Fitting a nanobody to a DUF1823 domain

A surface that mixes hydrophobic side chains, charged groups and exposed loop backbone sets a binder two competing tasks: to cover nonpolar atoms, and to replace the hydrogen bonds that polar atoms lose when water leaves. Here that surface belongs to a DUF1823 domain-containing protein from Cyanophyceae, and the binder is a nanobody of 125 residues.

Target: MAEITENSLPPLNKATLWGIIRQEISDEVVNALIAYYLGYRCNGDRQGWDLSSVEPSWAQEYPEPPNFIENRPPTVKLTRSIPAENKQLLKEQLGFTGYRIGEFTPRHTRRATAVNWLLSYMVIHGIPLT

Starting nanobody: QVQLVETGGGLVQTGGSLRLSCKASGRTSSIYFYGWFRQAPGKERDFVAKILTIFSPPTYADSVKGRFTISRDNASNMVYLLMNNLKPEDTAVYYCAAATPLAKDSNNAENYDYWGQGTQVTVSS

Here is the predicted structure of the unmutated complex.
Amino acid sequence: MAEITENSLPPLNKATLWGIIRQEISDEVVNALIAYYLGYRCNGDRQGWDLSSVEPSWAQEYPEPPNFIENRPPTVKLTRSIPAENKQLLKEQLGFTGYRIGEFTPRHTRRATAVNWLLSYMVIHGIPLT
Amino acid sequence: QVQLVETGGGLVQTGGSLRLSCKASGRTSSIYFYGWFRQAPGKERDFVAKILTIFSPPTYADSVKGRFTISRDNASNMVYLLMNNLKPEDTAVYYCAAATPLAKDSNNAENYDYWGQGTQVTVSS
């Protein structure tokens, strides 16, 4: 069960993950989901980012959450952080085998990466896919 | 359905402060963005501020950064806009707005599904 069920972000479930893949969920929400699970939080005065729960290499390279959908470097860092045993979760958990040739764009590929990373996070932290 | 009701508008002198409140009611569990927009006479609704989540910083239009603060209280379903150091150009009808997660830009008024009736803010010189 996910501890993050606030109204502010969609829950980690099949509907959300497919919504990311199908571009039904905005880039803003996708970026916010990844940032939240990477540990980014606002300061107590709400004037910036509290990085105390962010892994140091992420915090040093990205003191503010990057745009995972428009920028390749943060997406590459996400991909490299996925454990080898979790690299096939898109197919294994969602049955997603890839975009069609007419749909093959960097934005689609980065959304697929975001979903695989979120699935990997869920597996590592024992969050069932519902 | 979601209903939004703004309060707190009024007349204030240049340099003054006002706090706008927005009460959200109805099926609010599907709402991810709350925003404030404003409309001066003869102009389109302009983005003022938005808040996605209580654990990330809000976003502001450049013209209000450092003077305005948006906040939300999920327990009470309230959204606030604290406006400090008001200027005559801040005179407008202020609208609270709410949106579900969309693939579109949440700074754009067209992408908000629910709107309040508006509250007048008048800043005298």

All structures and outcomes below are computed, and none has been tested by experiment. Residues are numbered sequentially along each chain, not by an antibody scheme. Changes are always in the binder, and each variant is built on and compared with the template, the best design so far. The first template is the starting nanobody, which has no reliably modelled position on the target.

1. Ser30Asn/Ile31Val/Thr53Val is expected to hurt. In CDR1, a hydroxyl gives way to an amide and a branched side chain shortens; in CDR2, a methyl replaces a hydroxyl. Neither design docks convincingly, so contacts cannot explain the result.

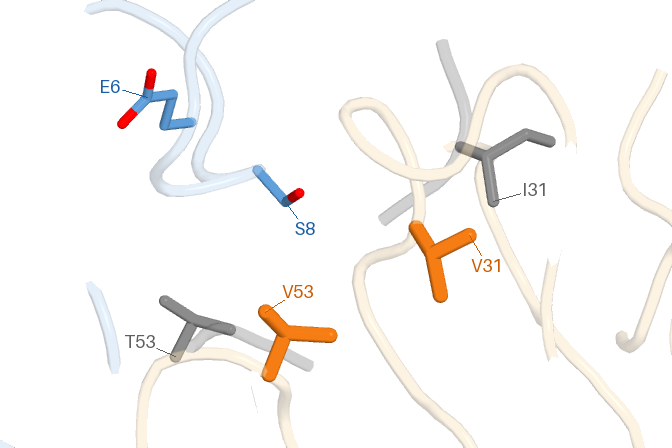
Thr53Val and Ile31Val with target Glu6 and Ser8, showing old side chains in gray, new ones in orange and target residues in blue. In every panel, a dashed line is a polar contact in that particular model; only those that persist from model to model count as bonds in the text.

2. With Ser56Asn/Pro101Tyr/Asp113Ala, predicted affinity decreases. CDR2 gains an amide, while CDR3 trades a rigid proline for a large aromatic ring and loses a negative charge. The placement remains uncertain, and no single change can be blamed.

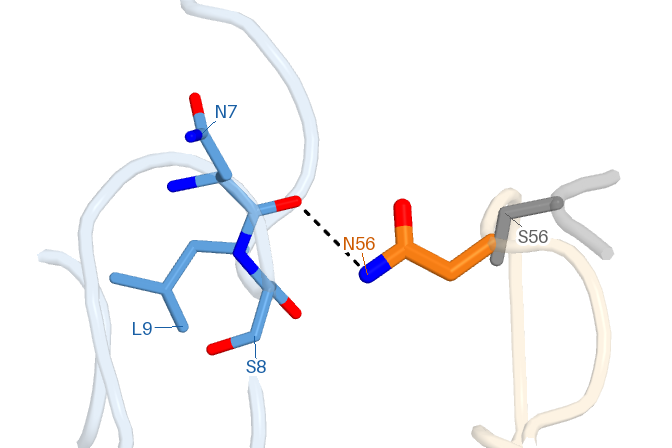
Ser56Asn with target Asn7, Ser8 and Leu9, the old binder superimposed on the new pose.

3. Tyr32Ser alone is expected to hurt. It strips an aromatic ring from CDR1 and leaves a small polar side chain, but there are no trustworthy contacts to compare.

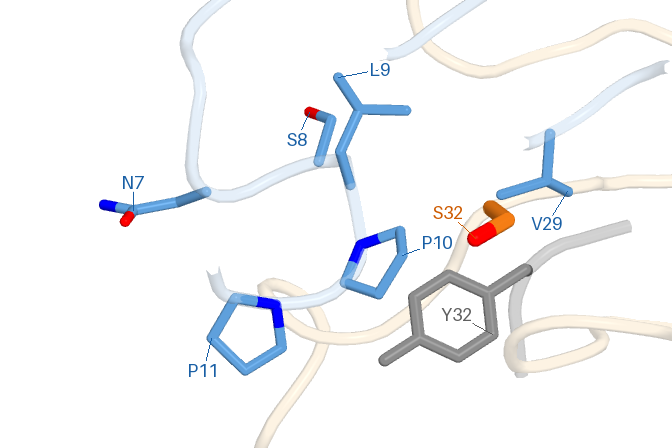
Tyr32Ser with the target's Asn7 to Pro11 stretch and Val29.

4. Ala103Val decreases predicted affinity. Two added methyl groups make this CDR3 position bulkier and more hydrophobic, yet the binder still finds no definite seat.

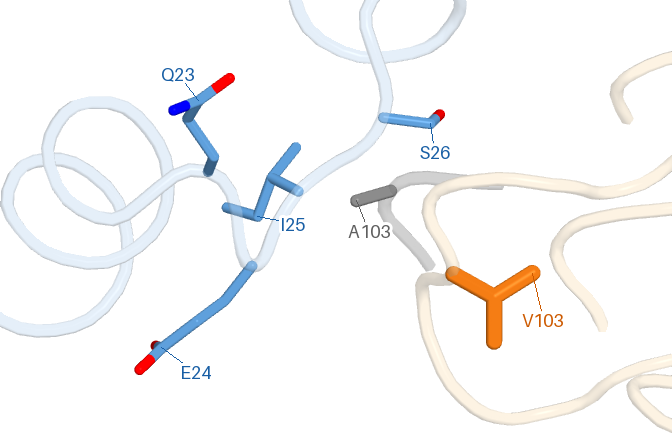
Ala103Val with target Gln23, Glu24, Ile25 and Ser26.

5. For Leu52Asn/Pro58Asn/Leu102Asn, predicted affinity falls. Three nonpolar residues, two in CDR2 and one in CDR3, become amides. Amides cost more to remove from water, but the complex is too uncertain to show whether that matters here.

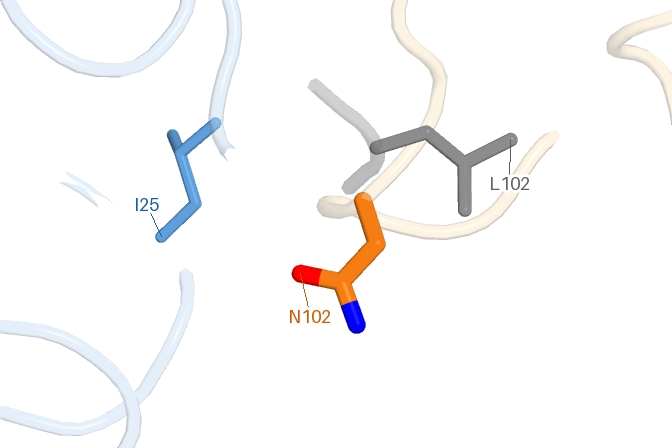
Leu102Asn with target Ile25, the old binder overlaid on the new pose.

6. Ile31Val/Tyr32Phe/Leu102Ile is expected to hurt. These are conservative changes, removing a carbon and a hydroxyl from CDR1 and moving a branch point in CDR3. Again, no dependable interface emerges to supply a reason.

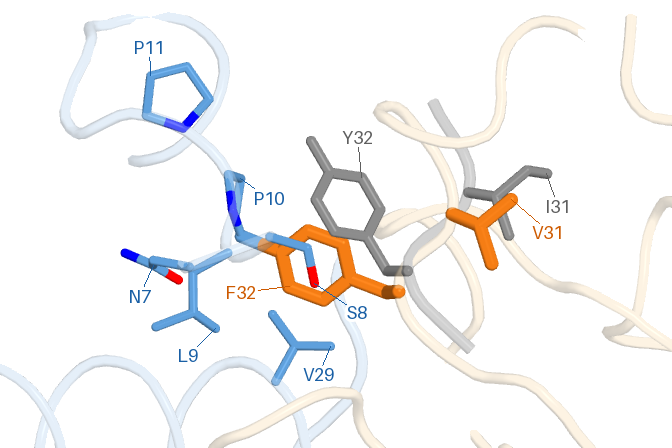
Tyr32Phe and Ile31Val with target Asn7 to Pro11 and Val29.

7. Tyr32Glu/Phe55Leu/Pro57Ser lowers predicted affinity. Two aromatic rings go, CDR1 acquires an acid, and the CDR2 backbone gains freedom. With docking unresolved, the starting nanobody remains the template.

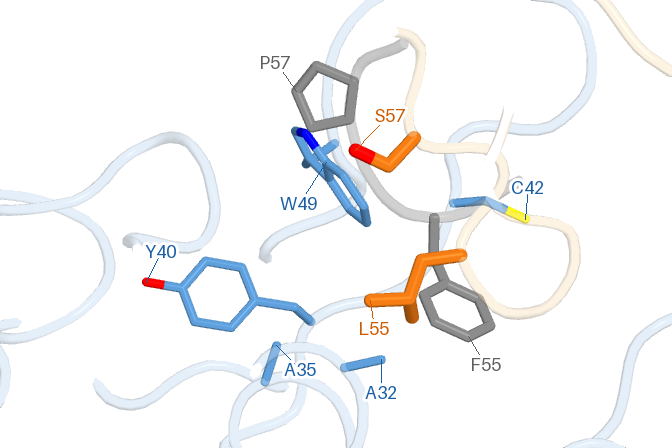
Phe55Leu and Pro57Ser with target Ala32, Ala35, Tyr40, Cys42 and Trp49, the old binder superimposed on the new pose.

8. Thr53Val/Pro57Ile/Leu102Asn increases predicted affinity, and the complex now takes a defined shape. In CDR2, Val53 only grazes target Ile4, and Ile57 has no consistent partner; nor does Asn102 in CDR3. These contacts hardly explain the gain, which may come from altered loop conformations. Thr53Val and Leu102Asn each appeared in a poorer variant, but with different companions, so credit cannot be divided. All three changes enter the template.

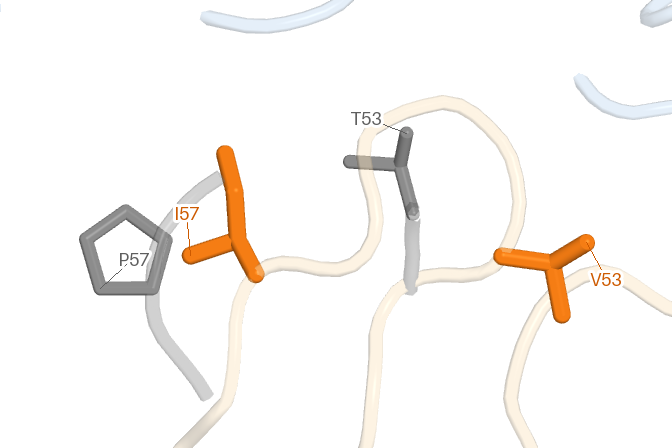
Pro57Ile and Thr53Val, with the old binder overlaid on the new pose and no target residue near enough to draw.

9. Phe33Ile/Leu52Thr/Ile54Asp is expected to hurt greatly, and the defined pose is lost. In the template, binder Phe33 rests on target Val29, binder Leu52 brushes target Glu28 and Ala32, and binder Ile54 lies against target Ile4, Ser8, Leu9 and Tyr36. A carboxylate in that largely nonpolar setting is a plausible culprit, although the missing ring at 33 or the more polar residue at 52 could also contribute.

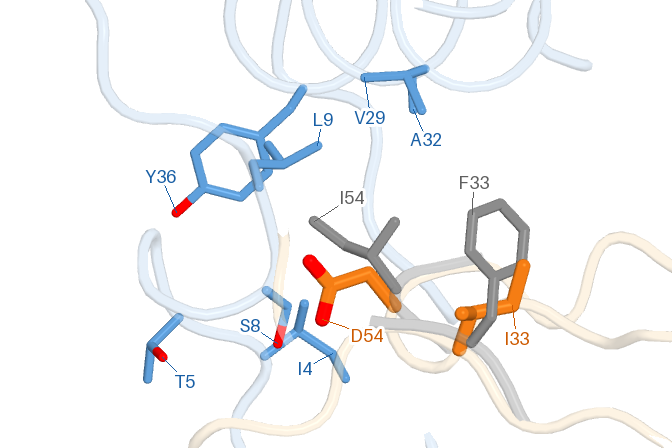
Ile54Asp and Phe33Ile with target Ile4, Leu9, Val29, Ala32 and Tyr36, the variant superimposed on the earlier design's pose.

10. Ser30Asn/Ala103Val/Asp113Ala is expected to help. Binder residue 103, previously without a regular partner, now makes a backbone-to-backbone hydrogen bond with target Ser26. The valine side chain takes no part in this bond, but may favor a suitable loop shape. Asn30 skims target Asn7 just as serine did, and residue 113 still has no lasting contact. Elsewhere, binder Ser29, Val53 and Ile54 gain contacts with target Asn7, Ser8 and Thr5, respectively. Ala103Val alone was unfavorable in variant 4, so any benefit from it depends on context. The three changes are carried forward together.

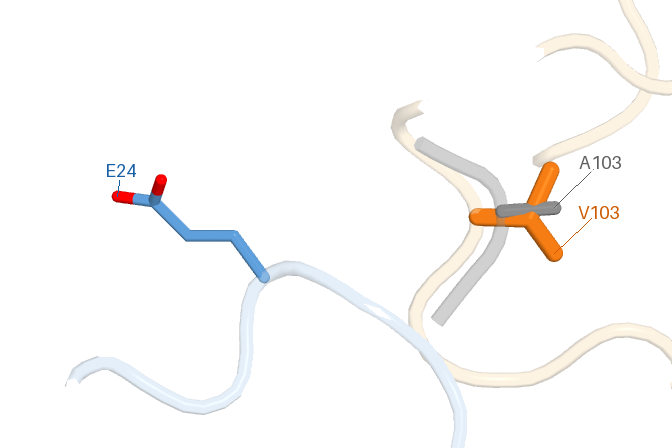
Ala103Val with target Glu24, the old binder overlaid on the new pose.

11. Ser56Glu/Pro101Ala/Val103Asn leaves predicted affinity about the same. Glu56 forms a salt bridge with target Arg46, where serine had no steady contact. Residue 101 loses its light touch on target Glu24 and Ile25, and Asn103 merely brushes target Glu24 to Ser26. The backbone bond to Ser26 passes to binder Asn102, which also meets target Val29. Binder Leu52 settles against target Glu28, while binder Lys104 leaves target Glu24. Gains and losses may simply cancel, and the template is unchanged.

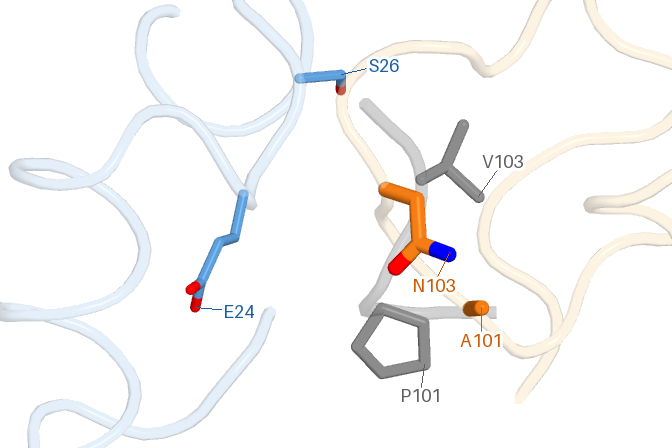
Val103Asn and Pro101Ala with target Glu24 and Ser26.

12. With Tyr32Ser, predicted affinity increases sharply. The tyrosine lay against target Ser8, Leu9, Pro10 and Val29 and hydrogen-bonded to the Leu9 backbone; serine retains only faint contact with Ser8 and Val29. However, binder Pro101 now presses on target Ser8 and Leu9, and binder Ser29 exchanges its contact with target Asn7 for a backbone-to-backbone hydrogen bond with Ser8. The ring probably held the target loop away from these partners, so even a well-connected residue can be an obstacle. The same change was unfavorable in variant 3, which suggests that making room pays only once the other loops are seated. Ser32 joins the template.

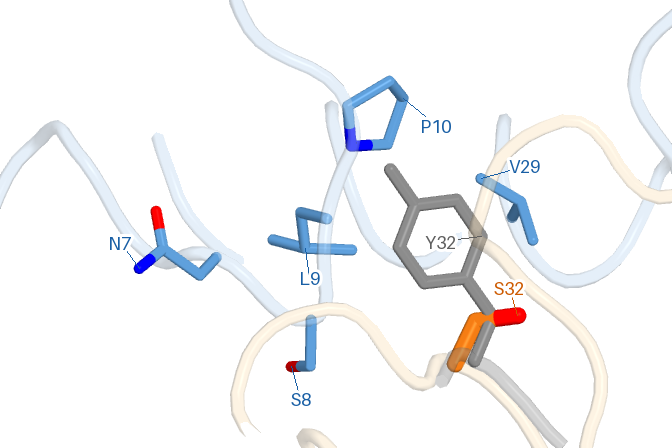
Tyr32Ser with target Asn7, Ser8, Leu9, Pro10 and Val29.

13. Ser29Leu/Phe33Gly/Lys50Tyr brings a large decrease in predicted affinity, with no reliable pose remaining. In the template, binder Ser29 bonds through its backbone to target Ser8, Phe33 covers target Glu28 and Val29, and Lys50 forms a salt bridge with Glu28. Glycine cannot replace the ring, tyrosine cannot supply the charge, and leucine may crowd the backbone pairing. Their separate costs are unknown.

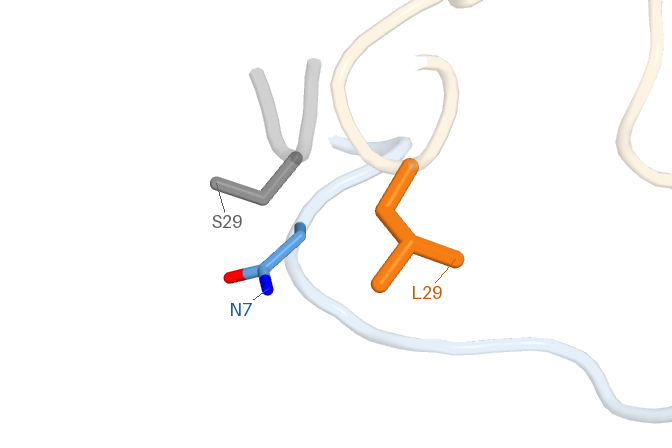
Ser29Leu with target Asn7.

14. Ser29Asp/Ser32Asp/Phe55Tyr is expected to hurt severely, and docking again becomes uncertain. Two acids replace the serines beside target Ser8, where they may lose water without finding a positive partner. Binder Phe55 had nestled among target Ala32, Ala35, Tyr36, Tyr40 and Trp49, a hydrophobic pocket that may not accommodate an added hydroxyl. Either explanation, or both, could apply.

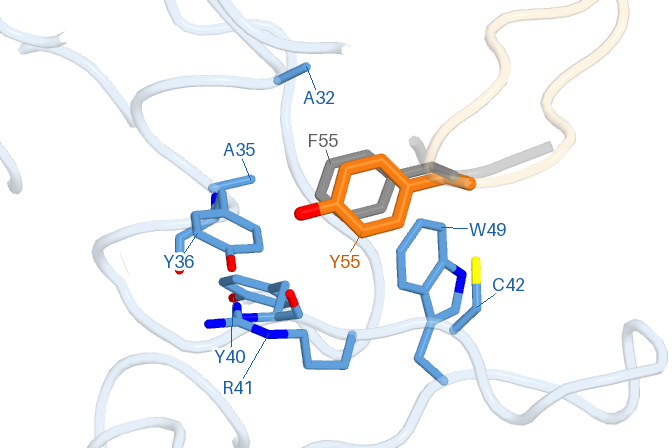
Phe55Tyr with target Ala32, Ala35, Tyr36, Tyr40 and Trp49, the variant superimposed on the earlier design's pose.

15. Leu52Tyr causes a steep fall in predicted affinity and leaves no credible pose. Leucine makes only slight contact with target Glu28 and Ala32, yet this single change disrupts the modelled complex. A likely reading is that the larger ring does not fit between CDR2 and the target helix. Few contacts need not mean spare room.

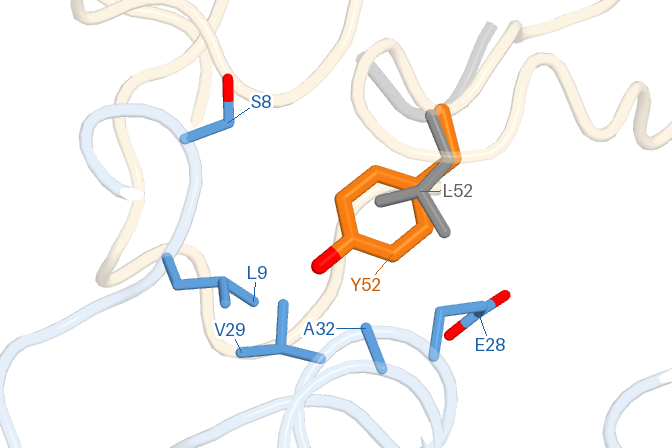
Leu52Tyr with target Ser8, Leu9, Glu28, Val29 and Ala32.

The best design is variant 12, carrying Ser30Asn/Tyr32Ser/Thr53Val/Pro57Ile/Leu102Asn/Ala103Val/Asp113Ala. Its predicted affinity is far above that of the starting nanobody, and its interface is modelled with confidence.

Final nanobody: QVQLVETGGGLVQTGGSLRLSCKASGRTSNISFYGWFRQAPGKERDFVAKILVIFSIPTYADSVKGRFTISRDNASNMVYLLMNNLKPEDTAVYYCAAATPNVKDSNNAENYAYWGQGTQVTVSS

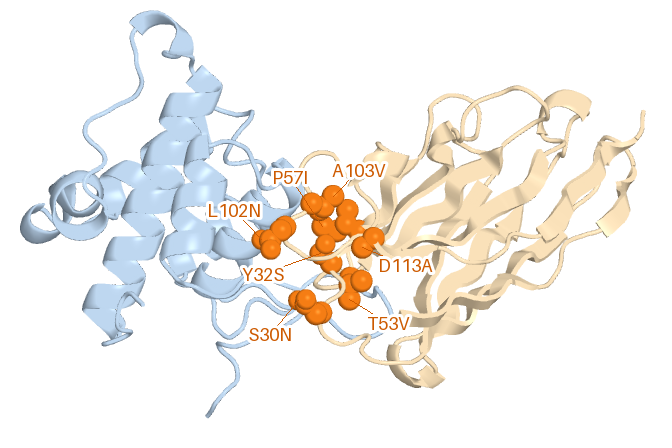
The whole final complex, with the target in pale blue, the binder in pale orange and side chains that differ from the start as orange spheres.

The predictions favor a hydrophobic CDR2 against this target. Binder Phe55 occupies the pocket formed by target Ala32, Ala35, Tyr36, Tyr40 and Trp49, flanked by Ile57 on target Trp49, Ile54 on target Glu6, Leu9 and Tyr36, and Val53 on target Ser8. Beside this patch, the aromatic binder Phe33 covers target Val29 and Glu28. The Glu28 carboxylate is met by a positive charge from binder Lys50 and a hydrogen bond from binder Ser106.

Along the target's loops, the models favor close approach. A small serine at binder position 32 appears to let Pro101 reach target Ser8 to Pro10 and let binder Ser29 pair with the Ser8 backbone. Binder Val103 similarly pairs with the target's Ser26 backbone, while binder Lys104 rests on target Glu24.

The clearest things to avoid in this pose are tyrosines at binder positions 32 and 52, each tested singly. Evidence from combined changes also argues, less firmly, against acids at 29, 32 or 54, bulk at 29, a hydroxyl on the ring at 55, and loss of the ring at 33 or the positive charge at 50.